# A nanobody against a DUF2285 domain

The site on this DUF2285 domain-containing protein from Sphingobium sp. CAP-1 mixes two kinds of chemistry. Leucines, alanines and isoleucines form a nonpolar helical surface, with aspartates right beside them and the open backbone of the N-terminus nearby. A binder has to cover the nonpolar surface without depriving the polar groups of partners.

The target sequence is: MIALDALAPHGYDVGDYDRRHLALYAAILDAADQGRPWREAAGDIMKLDVARDDAEACWQSHLDRARWIIGDGLGSAIAAFGVRPEGRHLTAD

The starting nanobody is: QVQLQESGGGLVQPGGSLRLSCAASGRTFSNNPMSWFRQAPGKEREFVAVASAGSRYTFYADSVQGRFTVSRDDAKNTVYLQMNSLKPEDTAVYYCAIYDYSSSSSGYAYWGQGTQVTVSS

Predicted structure:
């Protein structure tokens, strides 16, 4: 089982936590692009108890982290901004 | 019942290319992230690449970024790894794995047996 922290990391480098959760980040990004309500997506993808006070923060922090990672990908991701939404790349530490 | 079968490994010279395939059977996995890992002798298994449904999002280990491309054919329940500009340090057994949402705990639930890739002069 891959453990989730209550909040995703917010440092300027991709670390070990991020590298262990790249599949989760991919799924979160895909769900957000499809416009899924966060309660549905967080419950399905992250197995969060969405009734808890901290559930939305957990979801949002991981989504924010995933978005930051794809924006900080190699120059190919930046160069492809607006050109190739699929197949975006990330730099792992 | 679920089986993952990798293929496409082999011996190749530095600078060469290989294309790996991993066919899943027993269930459809079109909504699950599919990943490649590798393990060199004496080293821990390491992440290589992941593709979300329809290859909408892909992530790569830094060591393979720009050289490897992960893709999927969801109609065939299959994930691919195109490996270009191969280096001796890419020598490893390559495994496919599938991230499973269907259990009460998330994680890589299904693993293939692996295919050997050897990059040598």
């Amino acid at each position: 089982m891959i453990a989730l922290d209550a909040l995703a990391p917010h440092g300027y480098d991709v670390g070990d936590y991020d590298r262990r959760h790249l599949a989760l980040y991919a799924a979160i990004l895909d769900a957000a692009d499809q416009g899924r309500p966060w309660r549905e997506a967080a419950g399905d993808i992250m197995k969060l108890d969405v009734a808890r006070d901290d559930a939305e923060a957990c979801w949002q922090s991981h989504l924010d982290r995933a978005r930051w990672i794809i924006g900080d990908g190699l120059g190919s991701a930046i160069a492809a901004f607006g050109v190739r939404p699929e197949g975006r790349h990330l730099t792992a530490d | 019942q679920v089986q993952l079968q990798e293929s496409g490994g082999g011996l190749v010279q530095p600078g060469g290319s290989l294309r790996l395939s991993c066919a899943a059977s027993g269930r459809t996995f079109s909504n699950n992230p599919m990943s490649w890992f590798r393990q060199a002798p004496g080293k821990e298994r390491e992440f290589v690449a992941v593709a979300s449904a329809g290859s909408r999002y892909t992530f790569y280990a830094d060591s393979v970024q720009g050289r490897f491309t992960v893709s999927r054919d969801d109609a065939k329940n299959t994930v691919y790894l195109q490996m270009n500009s191969l280096k001796p340090e890419d020598t490893a057994v390559y495994y496919c794995a599938i991230y499973d949402y269907s259990s009460s705990s998330s994680g890589y639930a299904y693993w293939g047996q692996g295919t050997q890739v050897t990059v040598s002069s």

Numbering runs sequentially along each chain and follows no antibody scheme. All structures and all shifts in binding described here come from computation, and none has been checked by experiment. Each trial alters the template, meaning the best design so far, and is judged against it. A change carries forward only when its design becomes the new template.

## CDR2 and the central helix

Trial 1 changes Y to E at position 57 of the binder. The tyrosine lies against target A26, L29, D30, D33 and I70 and hydrogen-bonds to D33. Predicted binding is much weaker, and no reliable pose emerges. A likely reason is that glutamate brings negative charge up to the aspartates while giving up nonpolar contact.

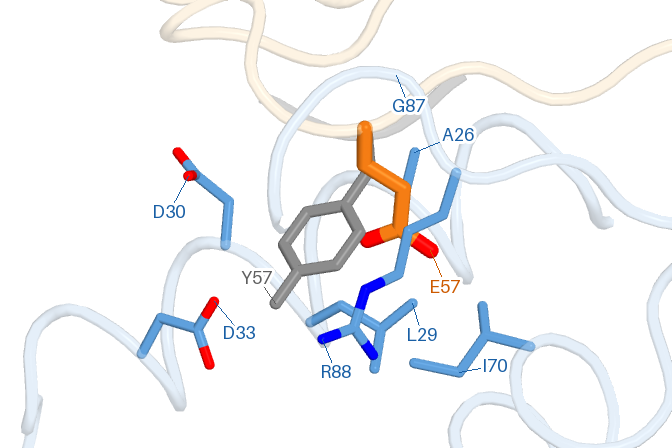
Y to E at position 57, overlaid on the template's pose near target L29, D30, D33 and I70, with the old side chain gray, the new one orange and target residues blue. The close-ups each come from a single predicted structure, whose polar contacts are dashed; the text follows the consensus of the predictions, so the two can differ.

Trial 2 replaces the same ring, Y to R at position 57. This is predicted to destabilize the complex severely, again leaving the binder's placement uncertain. Opposite charge is evidently not enough, perhaps because a long, charged side chain sits poorly against target L29 and I70.

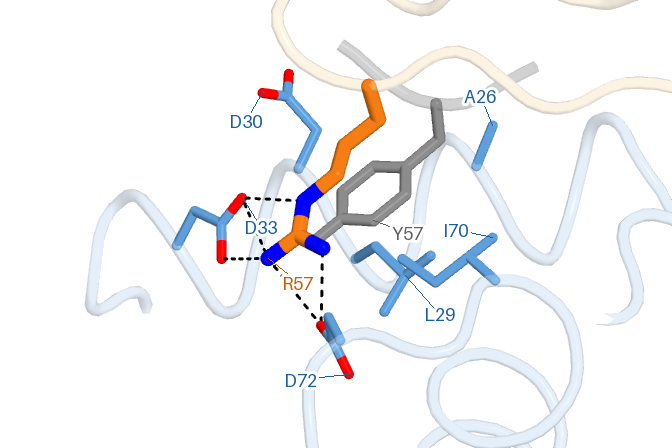
Y to R at position 57, with target L29, D30, D33 and I70.

Trial 3 changes S to A at position 52, where the serine rests on target A26. The change is predicted to be highly damaging, with no dependable pose. The serine's packing contact does not explain so large an effect, though its hydroxyl may help organize the loop.

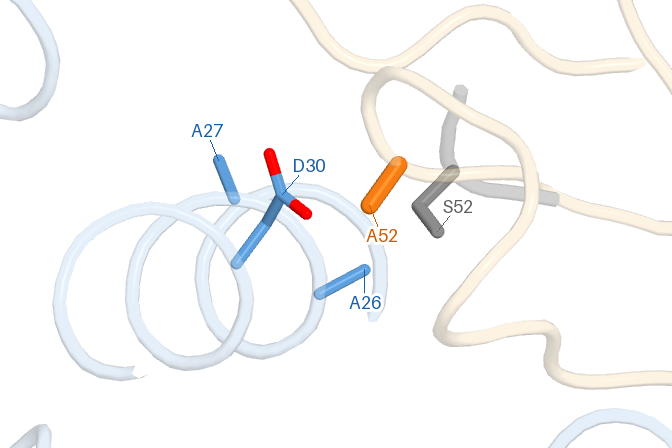
S to A at position 52, with target A26, A27 and D30.

Trial 4 changes V to I at position 50, which sits against target L22 and A23. Predicted binding is far weaker, and the model cannot place the binder with confidence. Isoleucine adds only one carbon, so the fit here may already be tight.

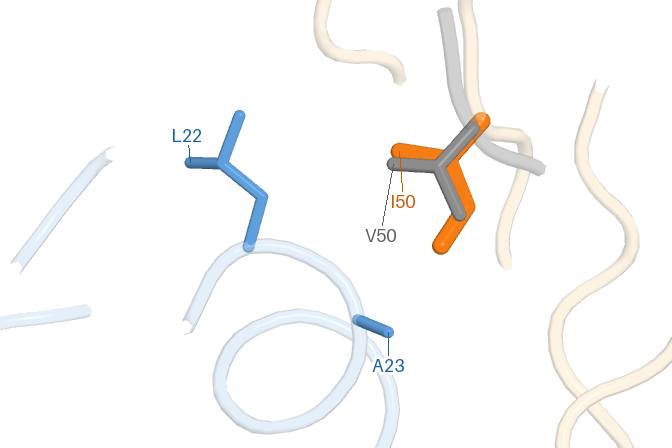
V to I at position 50, with target L22 and A23.

Trial 5 changes G to S at position 54, where the glycine has no lasting contact with the target. This is predicted to stabilize the complex, and the design becomes the template. S54 hydrogen-bonds to target D30 through both side chain and backbone, joined by the binder's S52 side chain and A53 backbone. Binder R56 loses its salt bridge to D30 and its packing on D33, and Y57 leaves A26. A cluster of neutral donors appears to suit this carboxylate better than the arginine does.

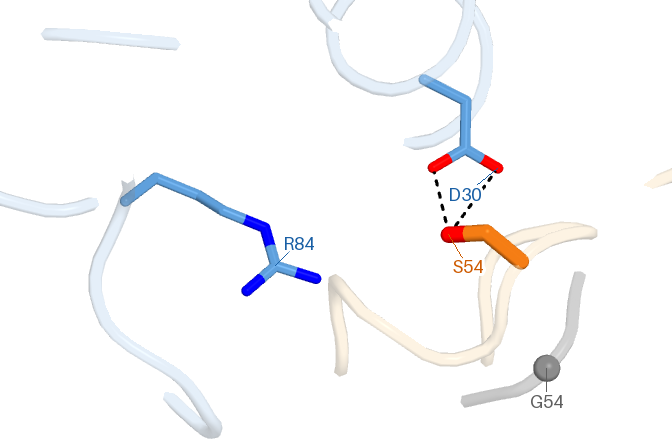
G to S at position 54, with target D30 and R84.

## The end of CDR2 and the nonpolar patch

Trial 6 changes F to G at position 59, whose ring covers target L22, A26, I69 and I70. Predicted binding is weaker. Glycine makes no consistent contact, and the binder shifts, with its R56 now against target D33. The loss of buried nonpolar surface is the probable cost.

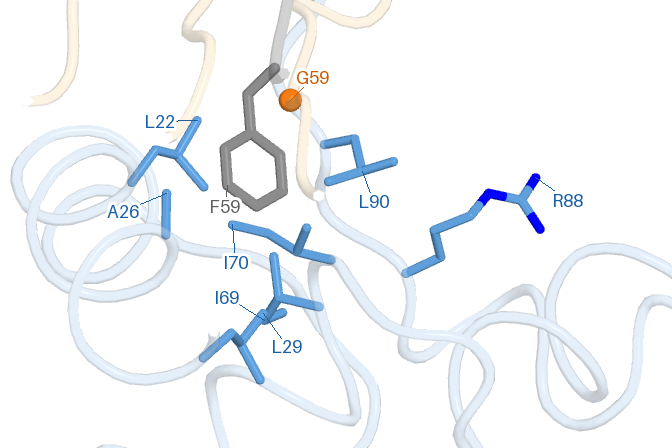
F to G at position 59, with target L22, A26, I69 and I70.

Trial 7 changes T to A at position 58, a residue without a stable target contact. The change is predicted to be tolerated but brings no clear gain, so the template stays. Alanine also stays clear of the target. As the pose shifts, binder Y99 gains contact with target I2 while binder S105 loses a backbone hydrogen bond to M1, and these effects may offset each other.

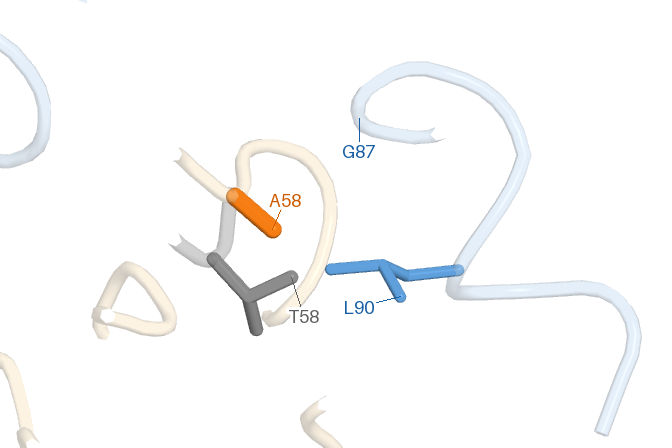
T to A at position 58, with target G87 and L90.

Trial 8 changes F to W at position 59, enlarging the ring that lies on target L22, A26, I69 and I70. This is predicted to destabilize the complex. Tryptophan trades A26 for L29 and keeps the other partners, but the binder moves. Taken with the glycine result, this suggests a patch sized for phenylalanine.

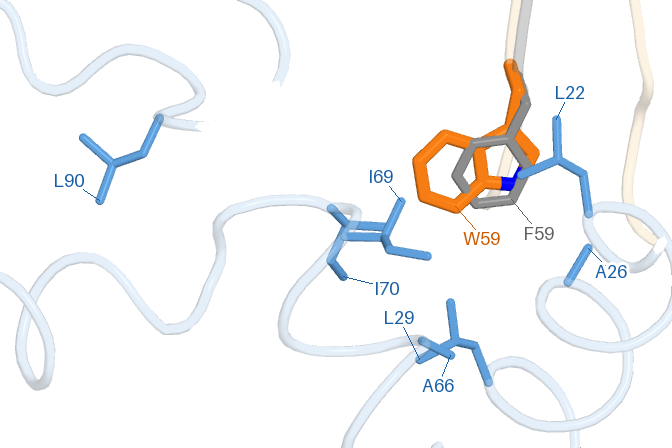
F to W at position 59, with target L22, A26, L29, I69 and I70.

## Across the three loops

Trial 9 changes S to H at position 35 in CDR1, where the serine does not regularly touch the target. The change is predicted to be very damaging, and no trustworthy pose results. Contacts offer no explanation, although a ring could crowd neighboring binder residues.

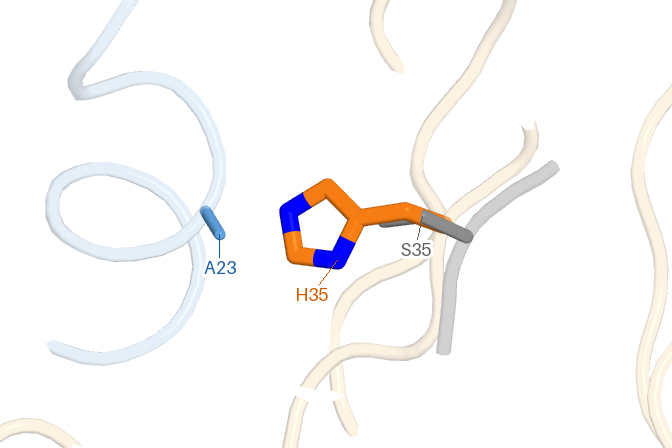
S to H at position 35, with target A23.

Trial 10 pairs V to I at position 50 with Y to N at position 108 in CDR3. Both old residues touch target A23, and the valine also touches L22. Predicted binding is much weaker. In a shifted pose, I50 keeps only A23 and N108 has no firm contact. Binder F59 loses target A26 and I69, and S105 loses its bond to M1. Either change could contribute, though isoleucine has already fared poorly alone.

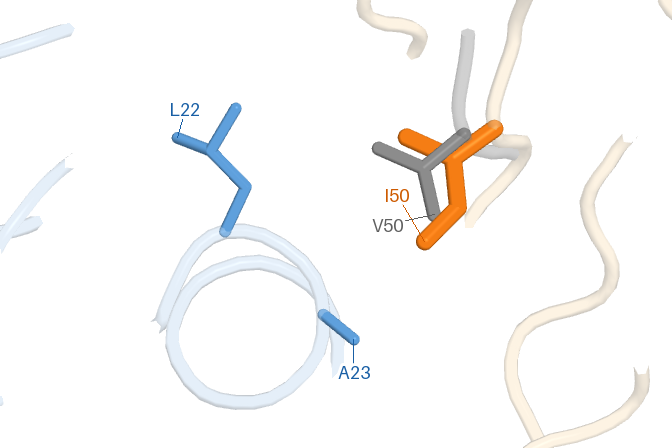
V to I at position 50, with target L22 and A23.

Trial 11 combines R to G at position 56 with Y to N at position 57. The arginine forms a salt bridge with target D33, while the tyrosine hydrogen-bonds to D33 and also contacts L29, D30 and I70. The pair is predicted to destabilize the complex greatly. G56 only grazes D30, and N57 retains L29 and I70 without a hydrogen bond. The binder slides, its P33 moving from target A23 to A26 and its S54 hydroxyl from D30 to D33 and Q34, while S105 releases M1. The loop seems to lose its alignment, but neither change can be blamed individually.

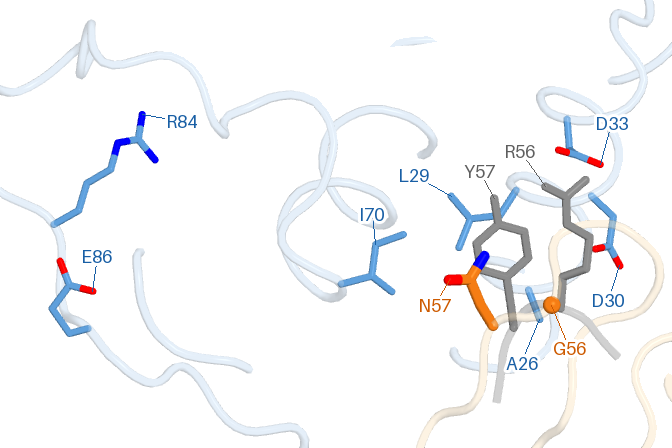
Y to N at position 57 and R to G at position 56, with target L29, D30, D33 and I70.

Trial 12 makes S to G at position 54 and T to I at position 58. The serine hydrogen-bonds to target D30, and the threonine has no regular partner. Predicted binding is far weaker. Neither new residue holds a contact, and the pose moves. Binder S52 and A53 let go of D30 and S105 of M1, while R56 returns to D30 and Y57 to A26. This largely reverses trial 5 and supports the value of the donor cluster, though isoleucine may add its own penalty.

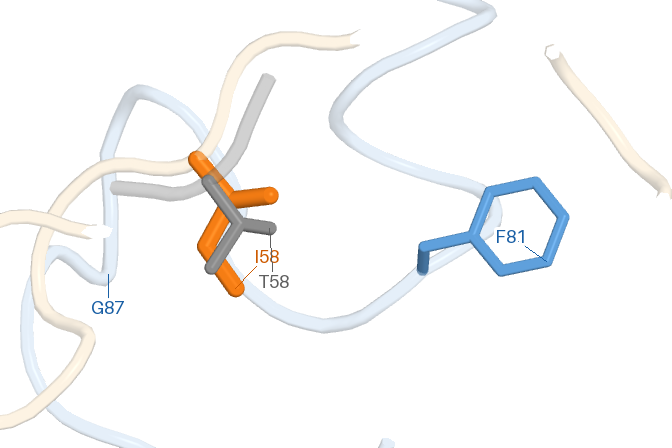
T to I at position 58, with target F81 and G87.

## CDR3 and its partners in CDR2

Trial 13 changes Y to V at position 108, where the ring leans on target A23. The change is predicted to be damaging. Valine makes no lasting contact and the pose shifts, probably because the shorter side chain cannot reach the helix.

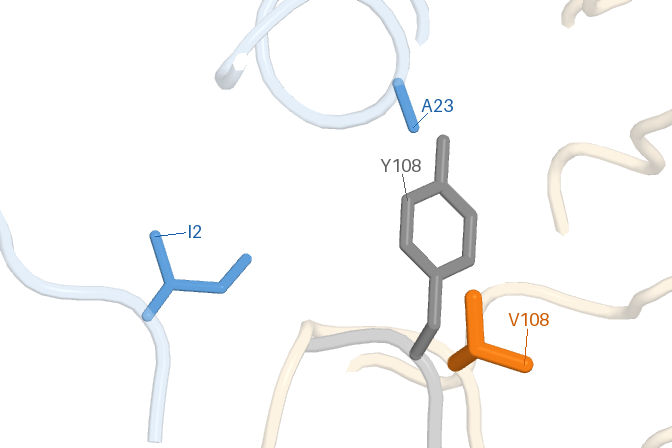
Y to V at position 108, with target I2 and A23.

Trial 14 changes Y to S at position 101, whose ring contacts target A27 and I45. Predicted binding is stronger, and this design becomes the template. S101 packs against target I2, forms a backbone-to-backbone hydrogen bond with it, and bonds through its hydroxyl to the backbone of I45. The smaller residue plausibly lets CDR3 approach the target's main chain.

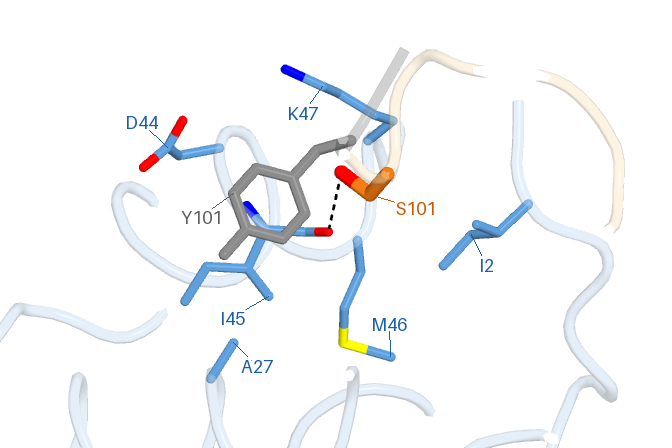
Y to S at position 101, with target I2, A27 and I45.

Trial 15 joins S to L at position 52 with R to A at position 56. The serine touches target A26 and hydrogen-bonds to D30, and the arginine pairs with D33. Together the changes are predicted to be severely damaging, and no convincing pose is found. Both remove polar partners of the aspartates, and leucine may also crowd the helix, but their shares cannot be separated.

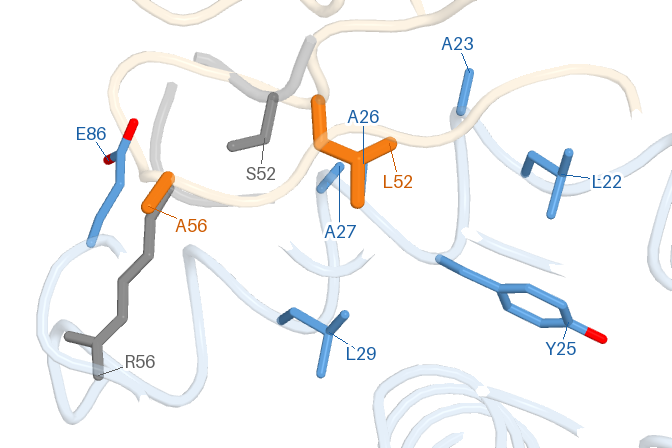
S to L at position 52 and R to A at position 56, overlaid on the template's pose near target A23, A26, A27 and L29.

Trial 16 tries V to I at position 50 on the current template, where valine still contacts target L22 and A23. It is predicted to destabilize the complex. I50 touches only A23, binder P33 loses target A27, and S101 loses its backbone bond to I2. The extra bulk may prop the surfaces apart, which would fit every trial of this change.

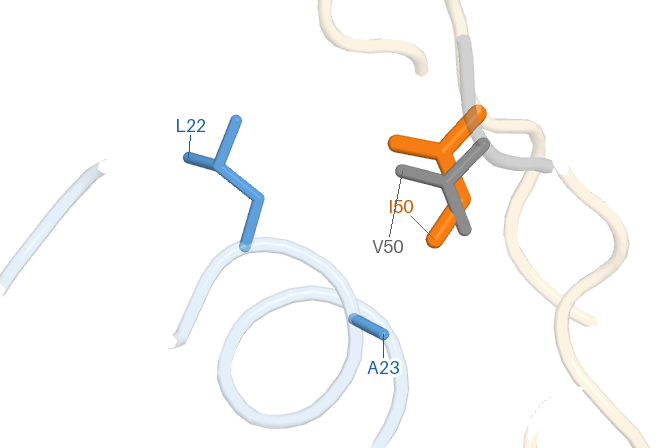
V to I at position 50, with target L22 and A23.

Trial 17 combines S to D at position 101 with Y to P at position 108. The serine bonds to the backbones of target I2 and I45, while the tyrosine now only brushes A23. Predicted binding is much weaker. In the altered pose, D101 skims target D44, I45 and K47, and P108 has no stable contact. Binder P33 also loses A27, and Y99 loses L24. Aspartate may be repelled by D44 and proline may distort the loop, so either could be responsible.

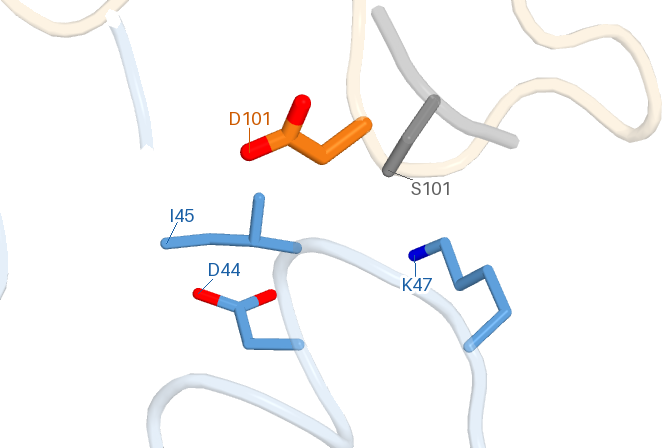
S to D at position 101, with the old binder overlaid on the new pose beside target D44, I45 and K47.

Trial 18 combines Y to N at position 57 with Y to W at position 99. Y57 contacts target L29, D30, D33 and I70 and hydrogen-bonds to D33, while Y99 rests on A23 and L24. The pair is predicted to be advantageous and becomes the template. N57 keeps L29 and I70 and hydrogen-bonds to D30 and D33, and W99 adds I2 to the tyrosine's contacts. Binder P33 loses target A27, and R56 loses its salt bridge to D33. The amide may satisfy the aspartates while the larger ring buries more surface, but neither change is tested alone. Trial 11 suggests that asparagine's effect depends on its surroundings.

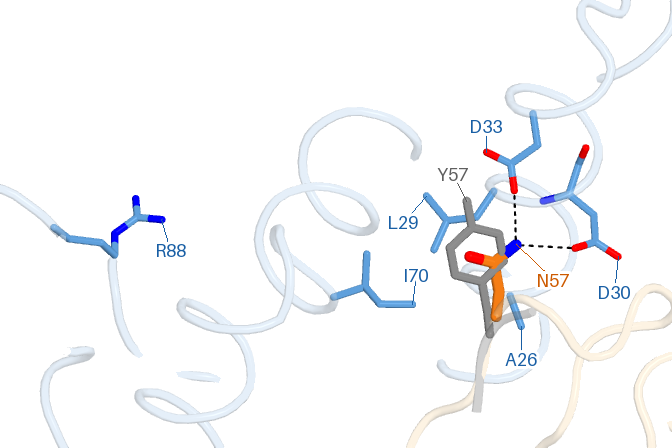
Y to N at position 57, with target L29, D30, D33 and I70.

## The whole interface

The best design is that of trial 18, which differs from the start by S54, N57, W99 and S101. Its predicted binding is far stronger than the starting nanobody's, and its interface is modelled with confidence.

Its sequence is: QVQLQESGGGLVQPGGSLRLSCAASGRTFSNNPMSWFRQAPGKEREFVAVASASSRNTFYADSVQGRFTVSRDDAKNTVYLQMNSLKPEDTAVYYCAIWDSSSSSSGYAYWGQGTQVTVSS

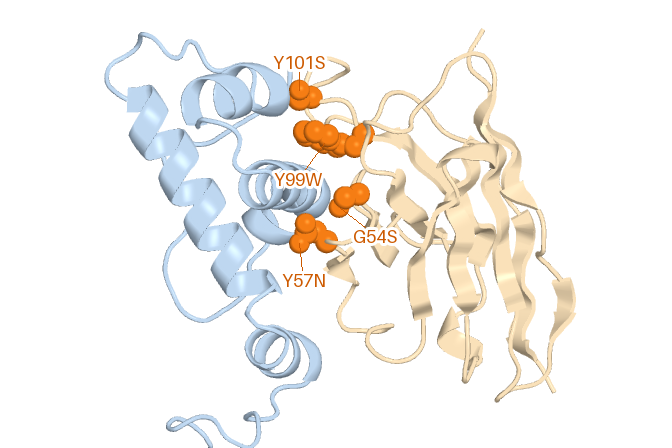
The final complex, with the target pale blue, the binder pale orange and the side chains that differ from the start as orange spheres.

The predictions favor closely fitted nonpolar side chains over the target's helices. Binder F47 and V50 meet target L22, with V50 also on A23, and F59 spans L22, Y25, A26, L29, I69 and I70. A large aromatic at binder position 99 covers target I2, A23 and L24.

At the acidic edge, they favor neutral hydrogen-bond donors. Binder S52, the A53 backbone and S54 surround target D30, and N57 reaches D30 and D33. Near the target's N-terminus they favor a small polar residue at position 101, with the backbones of binder S101 and S104 bonding to target I2 and that of S105 to M1 and A3.

The predictions weigh against extra bulk at binder positions 35, 50 and 59, removing the ring at 59 or 108, either charge at 57, and losing the hydroxyl at 52 or 54. Replacing R56 or placing an acid at 101 also looks risky, although those changes appear only in pairs.